# Side-chain requirements of a nanobody designed against an archaeal pyridoxamine 5'-phosphate oxidase domain protein

The target was an archaeal protein containing a pyridoxamine 5'-phosphate oxidase N-terminal domain. The site comprised a largely helical surface, rich in acidic residues, and adjoining strand positions. All structures and binding effects described here were computed, and none was measured.

Target sequence: MRIPEEIRNILYGNYFGYVCTSDKNDQPHLTPVFFIYDENSQKLFFITNDRSKKVKNLAENPNISITIDIRDPVNPFNNEGVMAQGTATITDKAPIYFLSEETLQLYYDIYQEFKSKYQKVIENKPLGENDVIIQINVEKIVYWKGPHFKSVLFKKDE

Starting nanobody (VHH): QVQLQESGGGLEQPGGSLRLSCATSGVISSLGRVGWYRQAPGKQRELVATFFKGGDTLYADFVEGRFTISRDNAKNTVYLQMNGLRPEDTAVYYCHAIRRGSTRFTYESYWGQGTQVTVSS

Predicted complex (target, then binder):
């Protein structure tokens, strides 16, 4: 078992998080995204417009974090969440017919996964010519529930 | 390991037709994707048509309805019916398949040797 169950439940059981990027001048940018997490690859994926501030920031500074926050409206001491942090890879921007063979398959599989997981929340989109996939290579996860905190570190070079 | 072998290329006149075949050594319905790419001399290889697991198809814009991809799962064979051929369709046509790796979102790409299609008057 690679990560604690409570972290897995949050990452697999939730549909969006808040991603933070910054430019070379340390200006932060924080916006929501729909995401998928894959424990075996230690990667988190989201789709965003290729001209977004997130993408401009990540081209200058690949450092990134995402927070998934679960609030209990009845008992706030049951609030819990995770923050995942690491470095981002942006898929190459190209007309869909010139994407590498593996990148085209990644786009298709990610869209199918979003449709399967989040169908009521995410509109069906064609494979997007104006979208990129951001892959977060997760290096650290911080978990909290009430006053409890736990950190998980991952190997960077494997 | 997936082996792919193309056949059916050749010389044709503008407006003519060719049917390309790709025999696969694996179970075609278990592949993540199988289809056709082409490469003309001095140009990038480009997608022509592909058939995703689950039945979705994707055609390049330049196909303009002239080509049809199909498959016969029992024979583990993919076809490209090429109608209305034009000189700009002249290229080596490659069968291509994706097998999903054991880790999610990892992929193995397989290529055939290619079959030449030449369209000239």
């Amino acid at each position: 078992m690679r990560i604690p169950e409570e972290i897995r439940n949050i990452l697999y059981g939730n549909y969006f998080g808040y991603v933070c990027t910054s430019d070379k001048n340390d200006q932060p940018h924080l916006t929501p995204v729909f995401f998928i997490y894959d424990e075996n690859s230690q990667k988190l994926f989201f789709i965003t417009n290729d001209r977004s501030k997130k993408v401009k920031n990540l081209a200058e500074n690949p450092n990134i974090s995402i927070t998934i926050d679960i609030r209990d409206p009845v008992n706030p001491f049951n609030n819990e969440g995770v923050m995942a942090q690491g470095t981002a890879t942006i898929t190459d921007k190209a007309p869909i017919y010139f994407l590498s063979e593996e990148t085209l398959q990644l786009y298709y599989d990610i869209y199918q996964e979003f449709k399967s997981k989040y169908q009521k929340v995410i509109e069906n989109k064609p494979l997007g010519e104006n979208d990129v996939i951001i892959q977060i290579n997760v290096e650290k996860i911080v978990y909290w529930k009430g006053p409890h905190f736990k950190s998980v570190l991952f190997k960077k070079d494997e | 390991q997936v082996q792919l072998q193309e056949s059916g290329g050749g010389l044709e006149q503008p407006g003519g037709s060719l049917r390309l075949s790709c025999a696969t050594s694996g179970v075609i319905s278990s592949l993540g994707r199988v289809g056709w790419y082409r490469q003309a001399p001095g140009k990038q290889r480009e997608l022509v048509a592909t058939f995703f697991k689950g039945g979705d198809t994707l055609y390049a814009d330049f196909v303009e309805g002239r080509f049809t991809i199909s498959r016969d799962n029992a024979k583990n064979t993919v076809y490209l019916q090429m109608n209305g051929l034009r000189p700009e369709d002249t290229a080596v046509y490659y069968c291509h398949a994706i097998r999903r790796g054991s880790t999610r979102f990892t992929y193995e790409s397989y290529w055939g040797q290619g079959t030449q299609v030449t369209v000239s008057s």

Residues were numbered sequentially along each chain, without an antibody numbering scheme. Most of the site lay between target I96 and E113, with a smaller patch around target D38, N40, S41 and F45. Each mutant was built from, and compared with, the best nanobody so far, termed the parent sequence. Residues belong to the nanobody unless assigned to the target.

## CDR contacts along the target helix

The first mutant combined G32D in CDR1 with Y107N in CDR3. G32 had only grazed target Q105, whereas Y107 had lain against target E102, Q105, L106 and D109 and hydrogen-bonded to the last. With both edits in place, predicted binding fell sharply, and no reliable pose emerged. Losing the ring or adding a carboxylate near an acidic surface could each have been responsible.

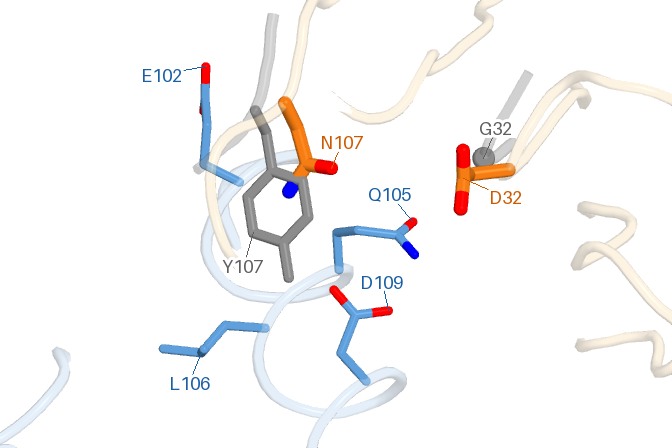
Y107N and G32D beside target E102, Q105, L106 and D109, with old side chains gray, new ones orange and target residues blue. Throughout, dashed lines are the polar contacts of just the one model drawn; the text follows the consensus of the predictions, so the two can differ.

F52R, in CDR2, was paired with T103K, in CDR3. F52 had rested on target Q105 and Y108, and T103 on target N40 and S41. Following these edits, the complex was predicted to be much less stable, and its geometry was uncertain. Positive charge, although complementary to the site, apparently could not substitute for the original packing.

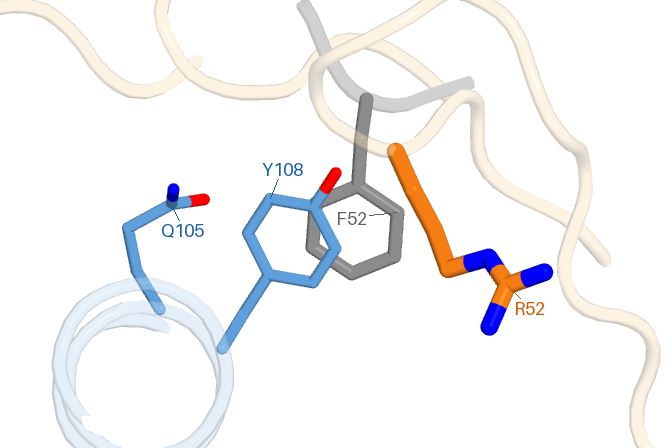
F52R, overlaid on the parent pose, with target Q105 and Y108.

F52G and L58N altered two CDR2 residues: F52, which had touched target Q105 and Y108, and L58, which had touched target Y97 and L104. When this pair was tried, binding dropped in the model. The nanobody could not be placed confidently, plausibly because both edits removed nonpolar surface that had covered target side chains.

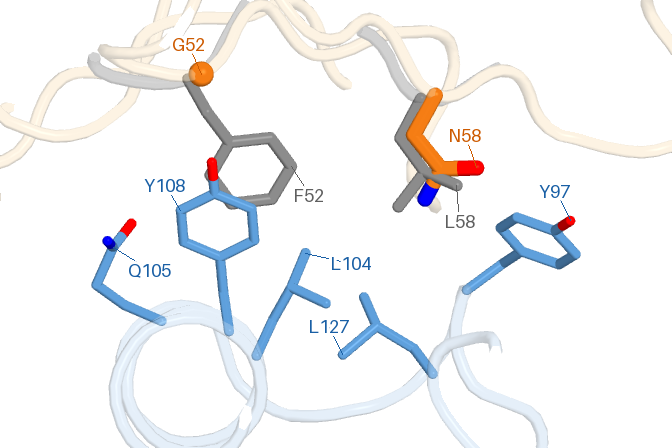
L58N and F52G, overlaid on the parent pose, near target Y97, L104, Q105 and Y108.

R33L, in CDR1, accompanied L58R. R33 had hydrogen-bonded to target Q105 and the target E101 backbone while leaning on target L104 and Q105, and L58 had contacted target Y97 and L104. With these edits, computed binding fell steeply, leaving no dependable pose. Leucine cannot make side-chain hydrogen bonds, and arginine brought charge to a nonpolar contact, so either may have contributed.

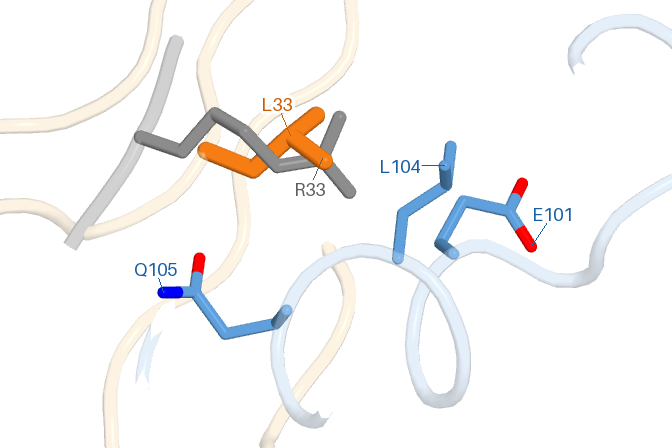
R33L with target E101, L104 and Q105.

F52T alone replaced the ring that had lain against target Q105 and Y108. Following this edit, the modelled complex was far less stable and had no well-defined arrangement. The result isolated position 52 as important, suggesting that a short, branched, polar side chain could not reproduce the flat contact of phenylalanine.

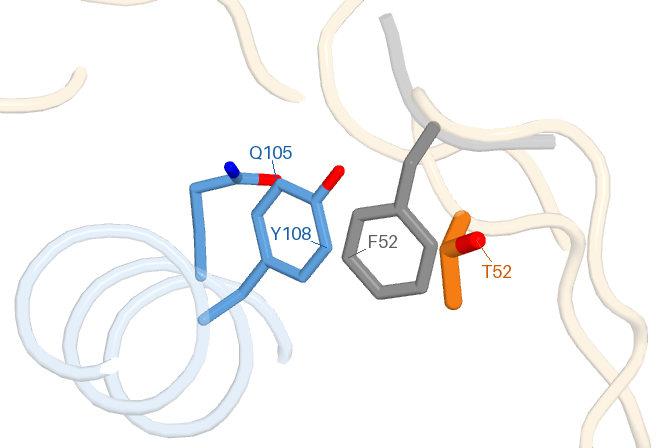
F52T with target Q105 and Y108.

F52W enlarged the same ring beside target Q105 and Y108, while S109F replaced a CDR3 serine that had only brushed target E101 and E102. When they were tried, predicted binding dropped. No trustworthy pose showed why, although either bulky group might have crowded the interface.

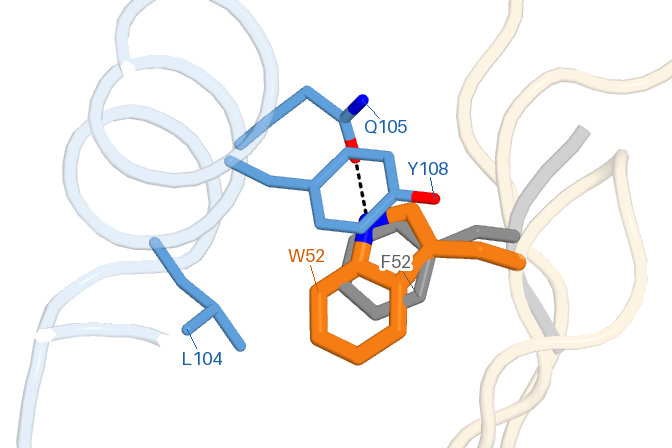
F52W with target L104, Q105 and Y108.

## CDR3 and its neighbours at the acidic patch

L58Y was combined with R104I. L58 had touched target Y97 and L104, and R104 had formed salt bridges with target D38 and E113. With the pair in place, predicted binding fell greatly, and the new contacts could not be assigned. An isoleucine facing carboxylates, or an oversized ring at position 58, may have been unfavorable.

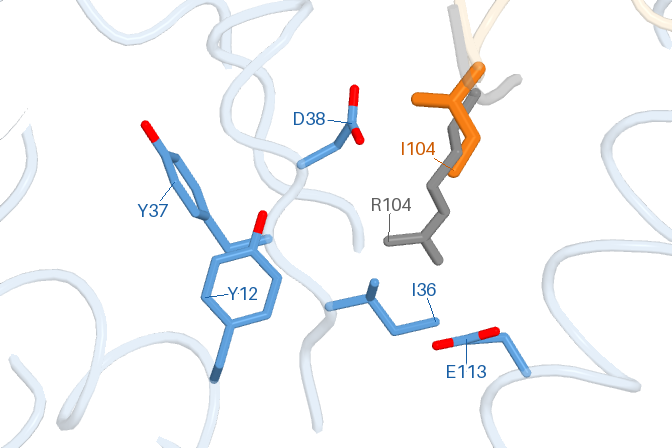
R104I, overlaid on the parent pose, near target I36, Y37, D38 and E113.

F105E and Y107S changed two CDR3 aromatics. F105 had nestled among target I36, D38, F45, L106, D109 and I110, and Y107 had covered target E102, Q105, L106 and D109. Following the edits, the computed complex was much less stable, with no reliable pose. Likely causes were the loss of two broad contacts and the introduction of an acid at a hydrophobic pocket with an acidic rim.

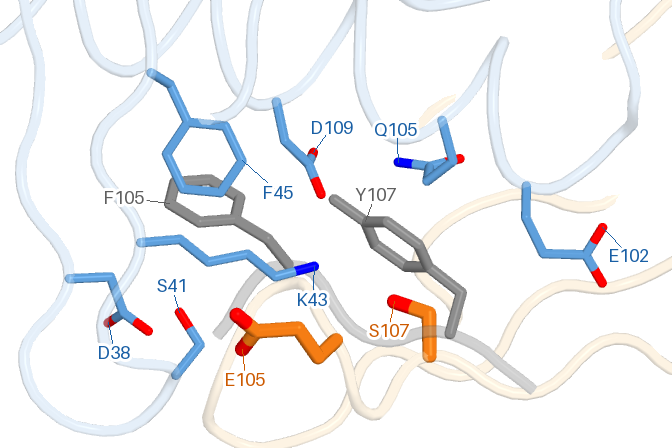
F105E and Y107S, overlaid on the parent pose, near target D38, F45, E102, Q105 and D109.

F52H came with R100N. F52 had contacted target Q105 and Y108, and R100 had formed a salt bridge with target D109. When these edits were tried, binding dropped in the model, and the pose was unresolved. The more polar ring and the missing positive charge were both plausible causes.

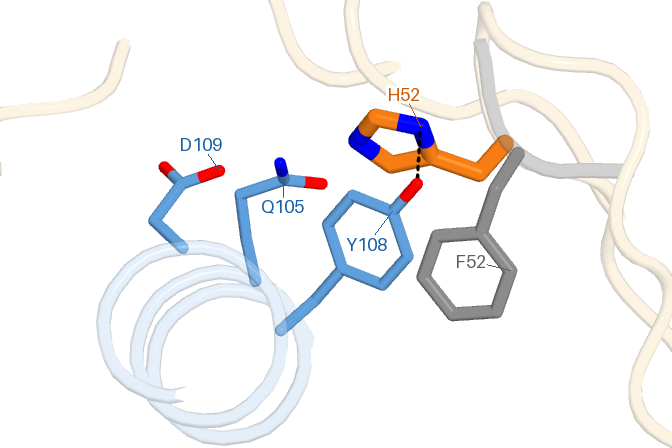
F52H with target Q105, Y108 and D109.

T103I alone altered the threonine lying against target N40 and S41. With this edit in place, predicted binding rose, and the mutant became the parent sequence. I103 touched only target S41, and R33 ceased to pack against target Q105, so the contacts did not explain the gain. A branched side chain without a hydroxyl may simply have been cheaper to shield from water.

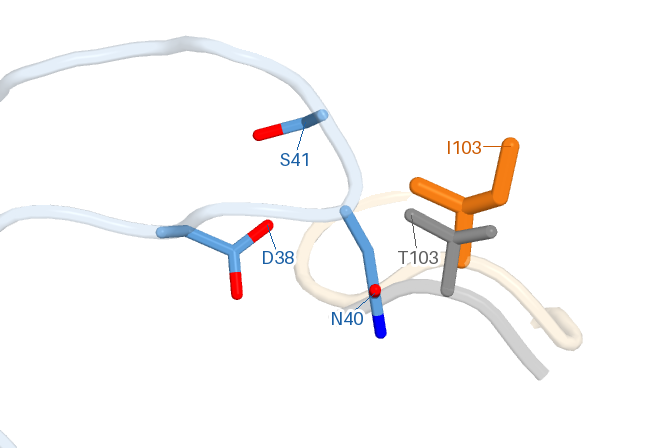
T103I with target D38, N40 and S41.

S102R changed the adjacent serine, which had made no persistent target contact. Following this edit, the complex was predicted to be about equally stable, and the parent sequence was retained. R102 also found no steady partner, suggesting that charge added away from the contacts offered little.

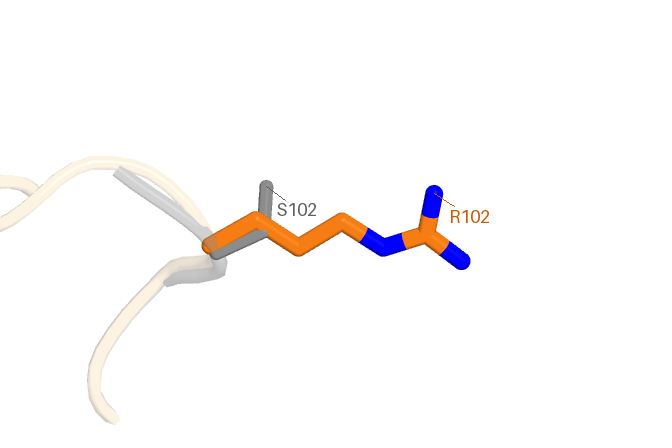
S102R, with no target residue near enough to be drawn.

F105I was paired with S109H. F105 had sat among target D38, F45, L106, D109 and I110, while S109 had scarcely reached target E101 and E102. When the pair was tried, modelled binding dropped sharply, and no convincing pose remained. Isoleucine may have filled the pocket poorly despite being hydrophobic, although an effect of histidine could not be excluded.

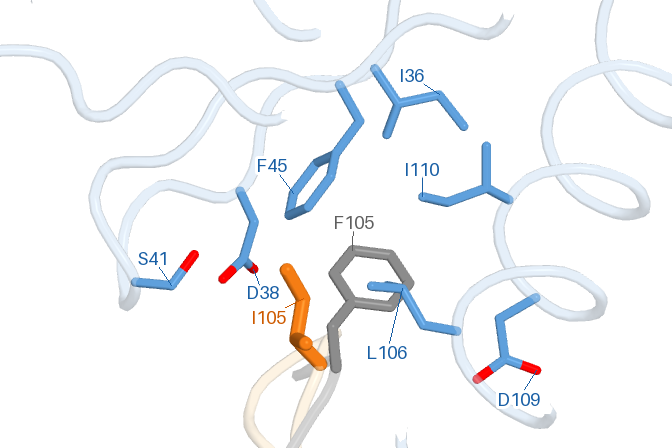
F105I near target I36, D38, F45, L106, D109 and I110.

G32A accompanied R104N. G32 had grazed target Q105, and R104 had rested on target D38 and paired its charge with target D38 and E113. With both in place, predicted binding rose, and both entered the parent sequence. A32 still made only marginal contact. N104 lay against target D38 and N40, hydrogen-bonding to the former and making a backbone hydrogen bond with the latter. F105 gained contact with target E113, and I98 lost target E102. Short-range hydrogen bonds may have outweighed the salt bridges of a flexible arginine, but alanine could also have helped by stiffening CDR1.

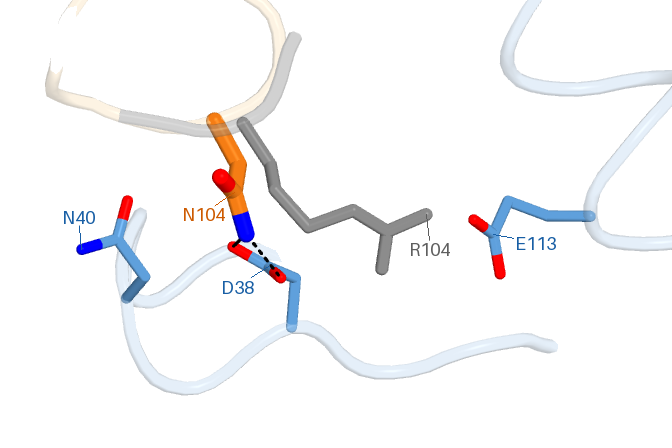
R104N with target D38, N40 and E113.

## The surface around target E101, E102 and Q105

R33Q was combined with S109N. R33 had hydrogen-bonded to target Q105 and the target E101 backbone and touched target L104, while S109 had lain just within reach of target E101 and E102. Following the edits, the modelled complex was far less stable. Q33 kept only its contacts with target Q105, and N109 hydrogen-bonded to target E102. F52 gained target L104, and F105 lost target E113. The shorter reach at position 33 or the added bulk at 109 may have been costly.

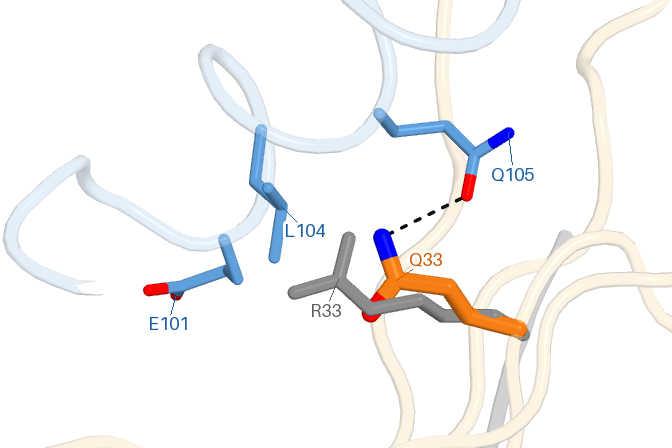
R33Q with target E101, L104 and Q105.

I98V shortened a CDR3 residue that had touched target E101 and Q105, and S109M lengthened the serine near target E101 and E102. When they were tried, computed binding dropped. M109 lay against both target glutamates, but V98 lost target E101 and F52 lost target Q105. Nonpolar contact with acidic residues was perhaps poor compensation.

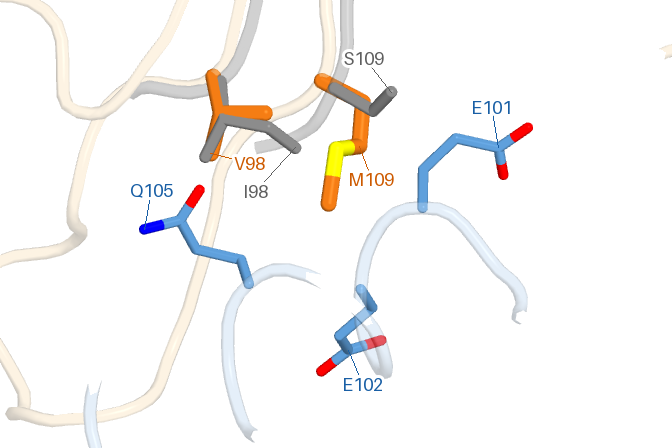
I98V and S109M with target E101, E102 and Q105.

R33N came with L58I. R33 had engaged target E101, L104 and Q105, and L58 by this stage rested on target I96 and L104. With these edits in place, predicted binding stayed about level, and neither was kept. N33 retained a hydrogen bond to target Q105, and I58 touched only target I96. A32 settled against target Q105, and I98 and S109 against target E102, possibly offsetting the losses. Arginine was therefore dispensable at position 33 in this context.

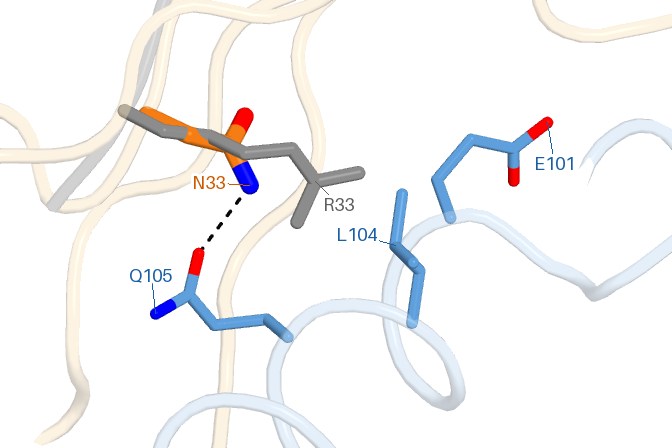
R33N with target E101, L104 and Q105.

K53E, in CDR2, was paired with I98L. K53 had made no lasting target contact, and I98 had touched target E101 and Q105. Following these edits, the complex was predicted to be more stable, and both were carried forward. E53 likewise had no steady partner, L98 touched only target Q105, and S109 gained a hydrogen bond to target E102. Leucine may have let CDR3 settle more favorably, although an indirect effect of the charge reversal remained possible.

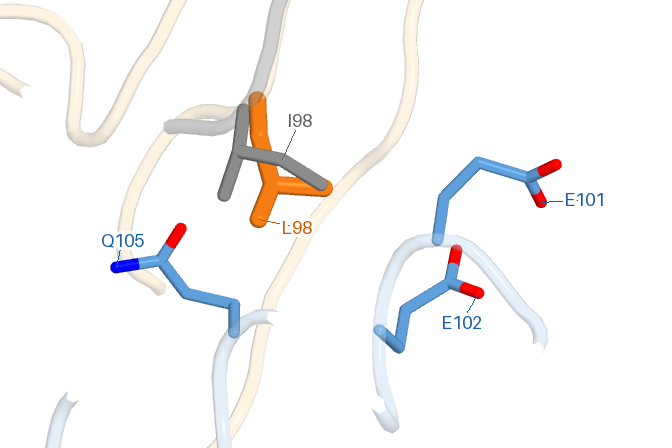
I98L with target E101, E102 and Q105.

## The complete interface

The best design carried G32A, K53E, I98L, T103I and R104N. It was predicted to bind far better than the starting nanobody, with a confidently modelled interface.

Final sequence: QVQLQESGGGLEQPGGSLRLSCATSGVISSLARVGWYRQAPGKQRELVATFFEGGDTLYADFVEGRFTISRDNAKNTVYLQMNGLRPEDTAVYYCHALRRGSINFTYESYWGQGTQVTVSS

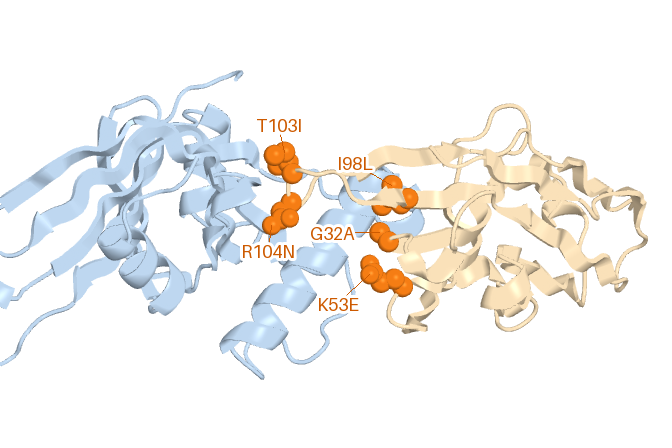
The final complex, with the target pale blue, the nanobody pale orange and side chains that differ from the start shown as orange spheres.

The predictions favored retaining three aromatics: F52 against target Q105 and Y108, F105 in the pocket formed by target F45, L106 and I110, and Y107 along the helix. Only F52 was tested in isolation. Target D109 was met by a hydrogen bond from Y107 and a salt bridge from R100. Other contacts persisted but were never edited, including those of L47 and D61 with target Y97, D56 with target Y108, and Y37, H96 and W111 with target E101.

Around this core, the predictions favored isoleucine at 103 and, as pairs, alanine at 32 with a hydrogen-bonding asparagine at 104, and glutamate at 53 with leucine at 98. Position 33 accommodated arginine or, alongside I58, asparagine, both hydrogen-bonding to target Q105, although that bond did not rescue the glutamine mutant. The predictions disfavored every mutant that replaced a core aromatic or enlarged S109, though S109 was never edited alone. They gave no support for adding positive charge merely because the site was acidic.